# Nanobody replacements at a mixed polar and hydrophobic site on CPL3

This site on RNA polymerase II C-terminal domain phosphatase-like 3 (CPL3) from Arabidopsis thaliana poses two chemical problems at once. Methionine, leucine and tyrosine side chains offer a greasy surface to cover, while the loops beside them are rich in aspartate and other polar groups, which need new partners if a binder displaces their water.

The target sequence: FASQKLSLVLDIDHTLLNSAKFNEVESRHEEILRKKEEQDREKPYRHLFRFLHMGMWTKLRPGIWNFLEKASKLYELHLYTMGNKLYATEMAKLLDPKGVLFNGRVISKGDDGDPLDGDERVPKSKDLEGVMGMESSVVIIDDSVRVWPQHKMNLIAVERYLYFPCSRRQFGLLGPSLLEL

The starting nanobody (VHH): EVQLVESGGGLVQPGGSLTLSCAASGFTFSLYWLAWYRQAPGKKRELVAGIHSMGSTFYDDSVKGRFTISRDNAKNSVYLQMNSLRAEDTAVYYCARSETNYGEFYTDVWGQGTLVTVSS

This is the structural model for those sequences.
Amino acid sequence: FASQKLSLVLDIDHTLLNSAKFNEVESRHEEILRKKEEQDREKPYRHLFRFLHMGMWTKLRPGIWNFLEKASKLYELHLYTMGNKLYATEMAKLLDPKGVLFNGRVISKGDDGDPLDGDERVPKSKDLEGVMGMESSVVIIDDSVRVWPQHKMNLIAVERYLYFPCSRRQFGLLGPSLLEL
Amino acid sequence: EVQLVESGGGLVQPGGSLTLSCAASGFTFSLYWLAWYRQAPGKKRELVAGIHSMGSTFYDDSVKGRFTISRDNAKNSVYLQMNSLRAEDTAVYYCARSETNYGEFYTDVWGQGTLVTVSS
Repeated sequence: FASQKLSLVLDIDHTLLNSAKFNEVESRHEEILRKKEEQDREKPYRHLFRFLHMGMWTKLRPGIWNFLEKASKLYELHLYTMGNKLYATEMAKLLDPKGVLFNGRVISKGDDGDPLDGDERVPKSKDLEGVMGMESSVVIIDDSVRVWPQHKMNLIAVERYLYFPCSRRQFGLLGPSLLEL
Repeated sequence: EVQLVESGGGLVQPGGSLTLSCAASGFTFSLYWLAWYRQAPGKKRELVAGIHSMGSTFYDDSVKGRFTISRDNAKNSVYLQMNSLRAEDTAVYYCARSETNYGEFYTDVWGQGTLVTVSS
């Protein structure tokens, strides 16, 4: 039977994790990252990953594993990203290695560009069209208010998680990143 | 100018095979993720297969075991080998590149598409 739980829609990037491509990371920071990743491997719940096959680093937000465990008991979990399906699939595997949290409830908008309409090559916003149930029964957690032009009453906006220096620069922020502290 | 140009589409009978090719130019090909999408008339575009920069692959469940994606970085090309074709595989097939914007990966370049028709 279908679950009687409320739906929780989770953004991925800057909400649950922060990623950086290898070529966006300076050599001195990569040296620090390799050391931190080696130390992180000794822990029961990893938070720092070096993905050679994708050419990127990924750092999970502190507390994410406990959060997902508790949230899955209260909500029907959905991942919802402006990223494309190829990226979303990899991040879903990372966040749900046993496949018991999301059960295919992964929505990616990054494939929705129109190849025949040059002005619409890149997706611009999210909506609840892929999410079953009444709008009043959906909670959204996202770092970006702008991508939800509708459904703001459902949105819990969170502070962006910016671990890598390149991510801070992309948002025009000054000062050290979390990696640098 | 960044470009992706598909070729190899055509008419084929059920159970047949085709190889699609996608020639890339205007960017450092080996650094990017590439994918094949398809769109049947009146349907949403769907991811068929993807290949990461270092060569690991993804396949939609509907094509696993029948389709193989590959890349040749020396030729700046990505391929889709399609075997055991079915009527439901009829679609325009698009080659696509992933890029990042504010830390998210999205599909930012599309080819023009190549038509594959599987008819009995």

Every structure and outcome here reflects how a prediction model sees the interface, and none comes from an experiment. Residues are numbered sequentially along each chain, not by an antibody scheme. Each candidate carries one or more replacements in the binder and is compared with the template, the best design up to that point.

## W33M

W33M, in CDR1, is expected to reduce affinity sharply. The binder's W33 lies against target M54, M56, L86 and Y87 and hydrogen bonds to the backbone of target M54. With methionine there, the nanobody cannot be placed with confidence.

Methionine is hydrophobic too, but it has neither the broad face of an indole nor its NH donor, and either loss could matter. The starting design remains the template.

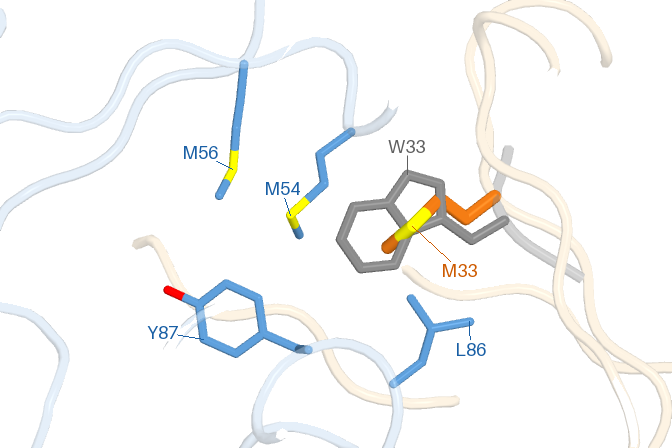
W33M with target M54, M56, L86 and Y87, showing the old side chain in gray, the new one in orange and the target residues in blue. Dashes in these pictures mark polar contacts in a single prediction; the discussion ignores those that don't recur across predictions.

## F58K/E104Y

Combining F58K in CDR2 with E104Y in CDR3 is expected to reduce affinity greatly. In the template, F58 covers target L86 and T89. The binder's E104 touches target D13 and M82, with its negative charge close to those of target D11 and D13.

The candidate has no reliable pose, so its contacts cannot be interpreted. Putting a charged lysine against a leucine is a plausible cost, but the two replacements cannot be separated here. Neither is kept.

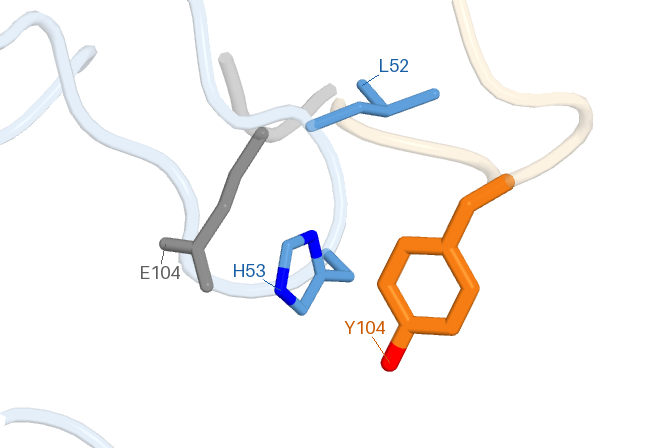
E104Y with target L52 and H53, the old binder laid onto the new pose.

## L31E/F58W

The pair L31E/F58W is expected to enhance affinity. In CDR1, L31 only grazes target N23, whereas glutamate hydrogen bonds to it. In CDR2, the larger ring at position 58 stays on target L86 and trades target T89 for K85. Elsewhere, the binder's W110 loses contact with target D111.

A carboxylate suits an asparagine amide, and an indole can cover both a leucine and the aliphatic stem of a lysine, so either replacement could be responsible. Both enter the template.

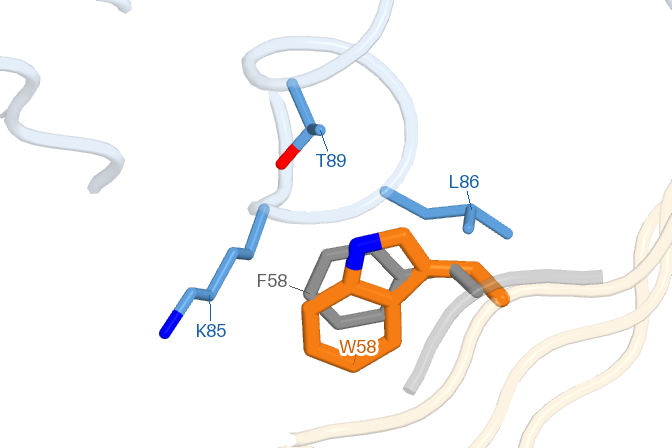
F58W beside target K85, L86 and T89.

## E99Q

A large reduction in affinity is expected from E99Q in CDR3. The template's E99 forms a salt bridge with target K21, while glutamine merely brushes target D119. The binder's Y102 also comes away from target Q170.

Glutamine has nearly the shape of glutamate, which points to the lost charge as the cause. New hydrogen bonds from binder H52 to target E90 and from binder S53 to the backbone of target M54 apparently do not compensate. E99 stays.

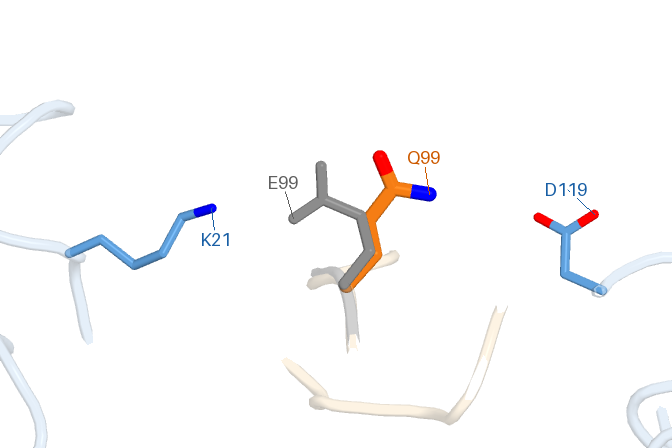
E99Q with target K21 and D119.

## H52W

H52W, in CDR2, is expected to enhance affinity. Histidine and tryptophan both sit against target H53, M54, L86 and E90, so no new partner explains the gain. The larger, more hydrophobic indole probably covers the same surface more completely. W52 is carried forward.

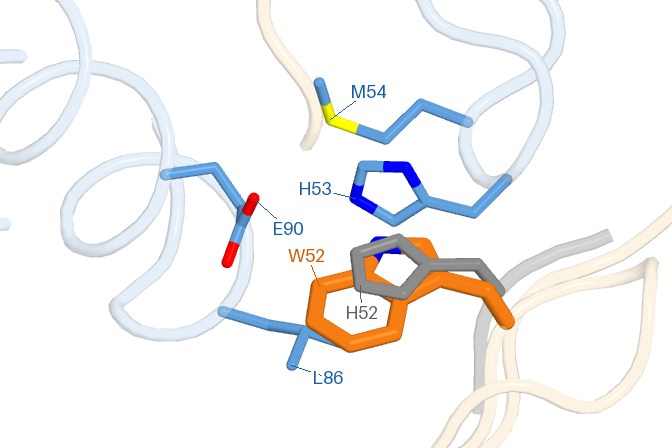
H52W among target H53, M54, L86 and E90.

## E104W

With E104W in CDR3, affinity is expected to stay about the same. The template's glutamate touches target D13, M82 and Y87 and hydrogen bonds to target T81, although its charge lies near that of D13.

Tryptophan keeps the packing and adds target G83, giving up both the repulsion and the hydrogen bond. Binder N101 gains a hydrogen bond to target Q170, and binder W110 returns to target D111. The gains and losses may simply cancel, and the template keeps E104.

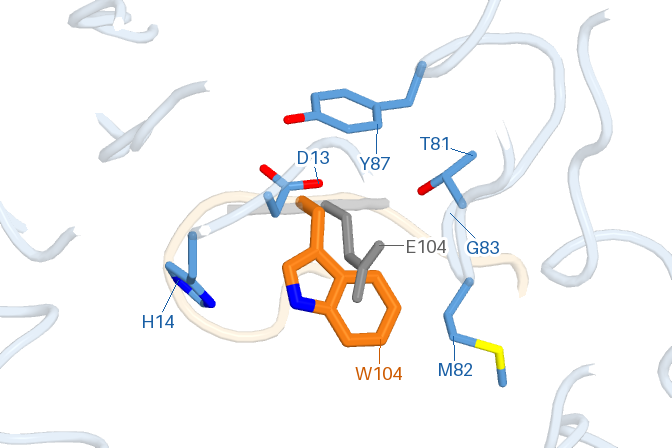
E104W with target D13, H14, T81, M82, G83 and Y87.

## S98N

The CDR3 replacement S98N is expected to reduce affinity. Serine hydrogen bonds to target N84, and so does asparagine, leaving the differences elsewhere. Binder E31 and W33 gain contacts with target N23 and M56 respectively, while binder Y94 leaves target P115. Binder E104 loses both its bond to target T81 and its close approach to the charge of target D13.

A longer side chain may have to nudge the interface to make the same hydrogen bond. The template is unchanged.

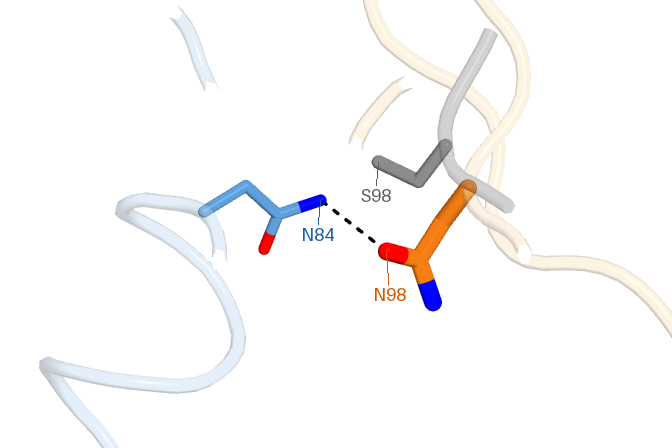
S98N next to target N84.

## M54A

Trimming the binder's CDR2 methionine with M54A is expected to leave affinity essentially unchanged. Alanine touches target H53 just as methionine does, suggesting that the rest of the long side chain adds little.

Binder R45 loses a hydrogen bond to the backbone of target D111, and binder Y94 loses target P115, without evident cost. The replacement is not adopted.

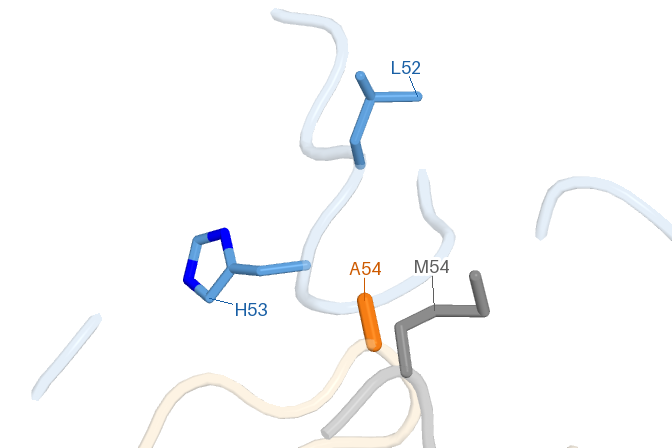
The binder's M54A with target L52 and H53.

## M54G

Little change in affinity is expected from M54G, which removes that binder side chain altogether. Packing against target H53 gives way to a hydrogen bond between the two backbones. Binder E31, R45 and S53 also pick up hydrogen bonds, while binder E104 loses target T81 and Y87.

Together with the alanine result, this suggests that the position needs no particular bulk. The template retains its methionine.

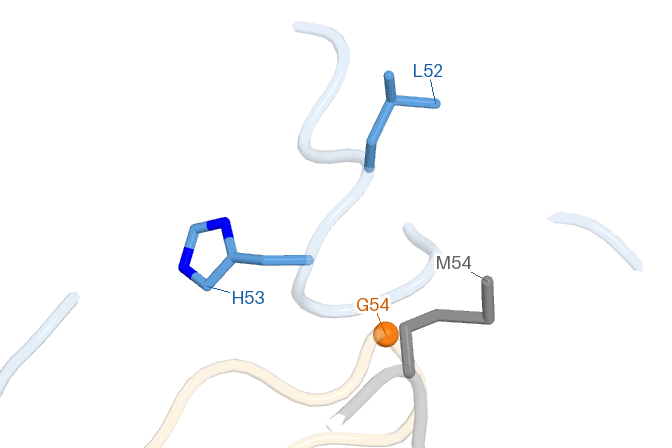
The binder's M54G with target L52 and H53.

## S98Y

S98Y is expected to reduce affinity severely. The serine hydrogen bond to target N84 disappears, and the tyrosine ring rests on target N84 and L86 instead. Meanwhile, the binder's framework residue L47 loses target K85 and L86, and binder W58 loses K85.

The ring seems to act as a wedge, making contacts of its own while lifting other residues off the target helix. The template keeps serine.

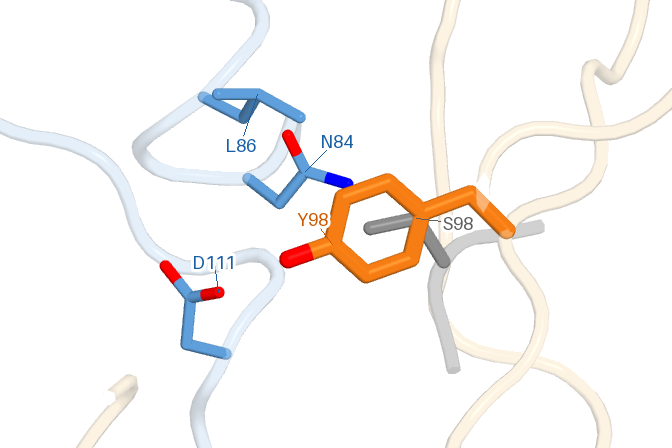
S98Y with target N84, L86 and D111.

## S98T

Enhanced affinity is expected from S98T. Threonine preserves the hydrogen bond to target N84. Binder W33 gains contact with target M56 and the backbone of binder Y102 bonds to target Q170, while binder E104 lets go of target T81, M82 and Y87.

Threonine holds its hydroxyl at the same reach as serine and adds only a methyl group, which may restrict rotation or fill a little space without crowding. T98 joins the template.

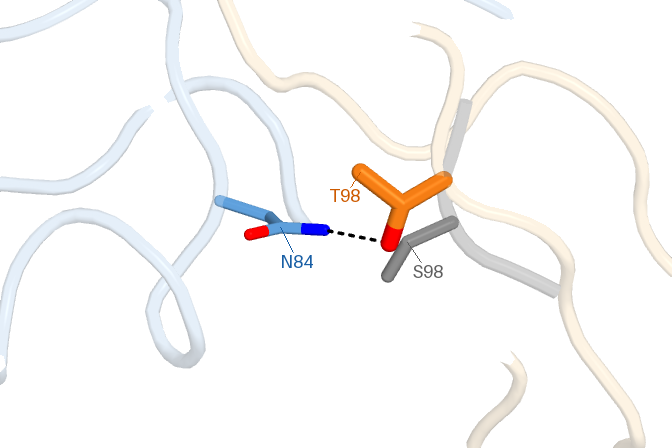
S98T next to target N84.

## G50L

G50L, in CDR2, is expected to reduce affinity drastically. The binder's glycine makes only glancing contact with target L86, and the leucine candidate yields no trustworthy model of the complex.

Binder W33, L47, W52 and W58 all gather around that same target leucine, so the absence of a side chain at position 50 may be what leaves room for it. G50 stays.

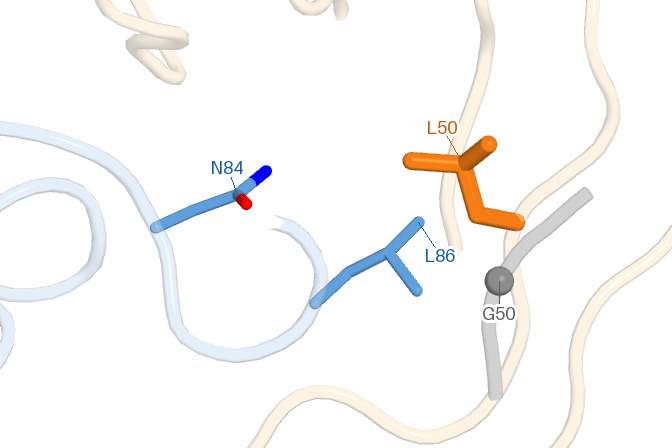
G50L with target N84 and L86.

## T98H

For T98H, the expectation is a steep reduction in affinity. Histidine still hydrogen bonds to target N84 and also presses against target N84 and L86. However, binder W33 loses target L86, binder W58 loses target K85, and binder T100 loses target K21.

Polar contacts gained by binder E99 and E104 do not rescue the candidate. As with tyrosine, a ring here appears to disturb the surrounding packing, and T98 is retained.

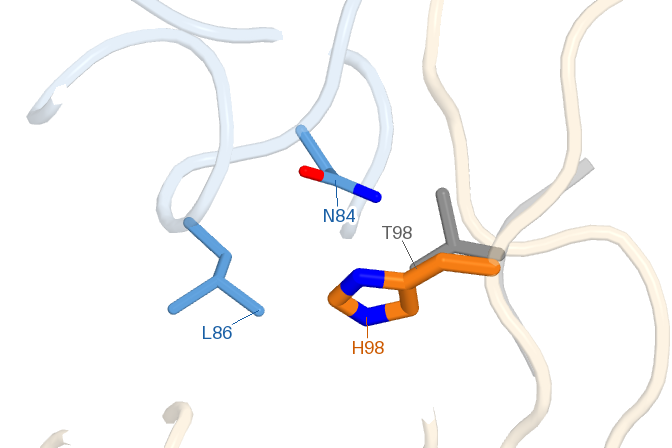
T98H with target N84 and L86.

## E31L/E104L

Together, E31L and E104L are expected to leave affinity about where it is. In this template E31 hardly reaches target N23, and the same holds for leucine. Binder L104 keeps the glutamate's contact with target D13 and adds target M82 and G83. Among other shifts, binder E99 regains its salt bridge with target K21.

The result hints that F58W matters more than L31E in the earlier pair, although opposing effects at positions 31 and 104 could be hidden here. Neither replacement is carried forward.

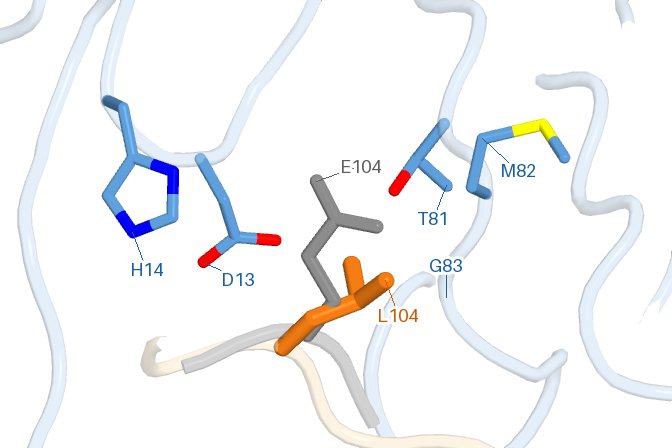
E104L with target D13, H14, T81, M82 and G83.

## What CPL3 wants from a binder

The best design in the series carries L31E/H52W/F58W/S98T. Its interface is modelled with confidence, and its affinity is expected to be greatly enhanced over that of the starting nanobody.

Its sequence: EVQLVESGGGLVQPGGSLTLSCAASGFTFSEYWLAWYRQAPGKKRELVAGIWSMGSTWYDDSVKGRFTISRDNAKNSVYLQMNSLRAEDTAVYYCARTETNYGEFYTDVWGQGTLVTVSS

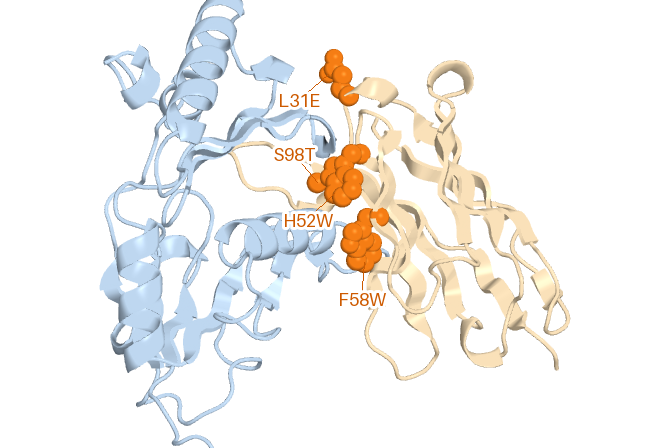
The whole final complex, with the target in pale blue, the binder in pale orange and the side chains that differ from the start as orange spheres.

The predictions favor broad aromatic side chains around target L86 and its neighbours. Tryptophans at binder positions 33, 52 and 58 supply them, though the evidence for 58 comes only from paired replacements. Binder L47 and F105 extend this packing, and glycine at position 50 appears to leave the necessary room.

At target N84, the predictions favor a small hydroxyl side chain at binder position 98, with threonine ahead of serine. They also favor glutamate over glutamine at position 99, near target K21, although that salt bridge comes and goes and is absent from the final model. The binder's framework residues Y37, R45, Y94 and W110 meet the target stretch from D111 to P115, but no candidate tests them.

Binder position 54 tolerates smaller residues, and positions 31 and 104 show no clear preference of their own. The replacements to avoid, by these predictions, are methionine at 33, leucine at 50, glutamine at 99, the F58K/E104Y pair, and longer or ring-bearing side chains at 98, even those that keep the hydrogen bond.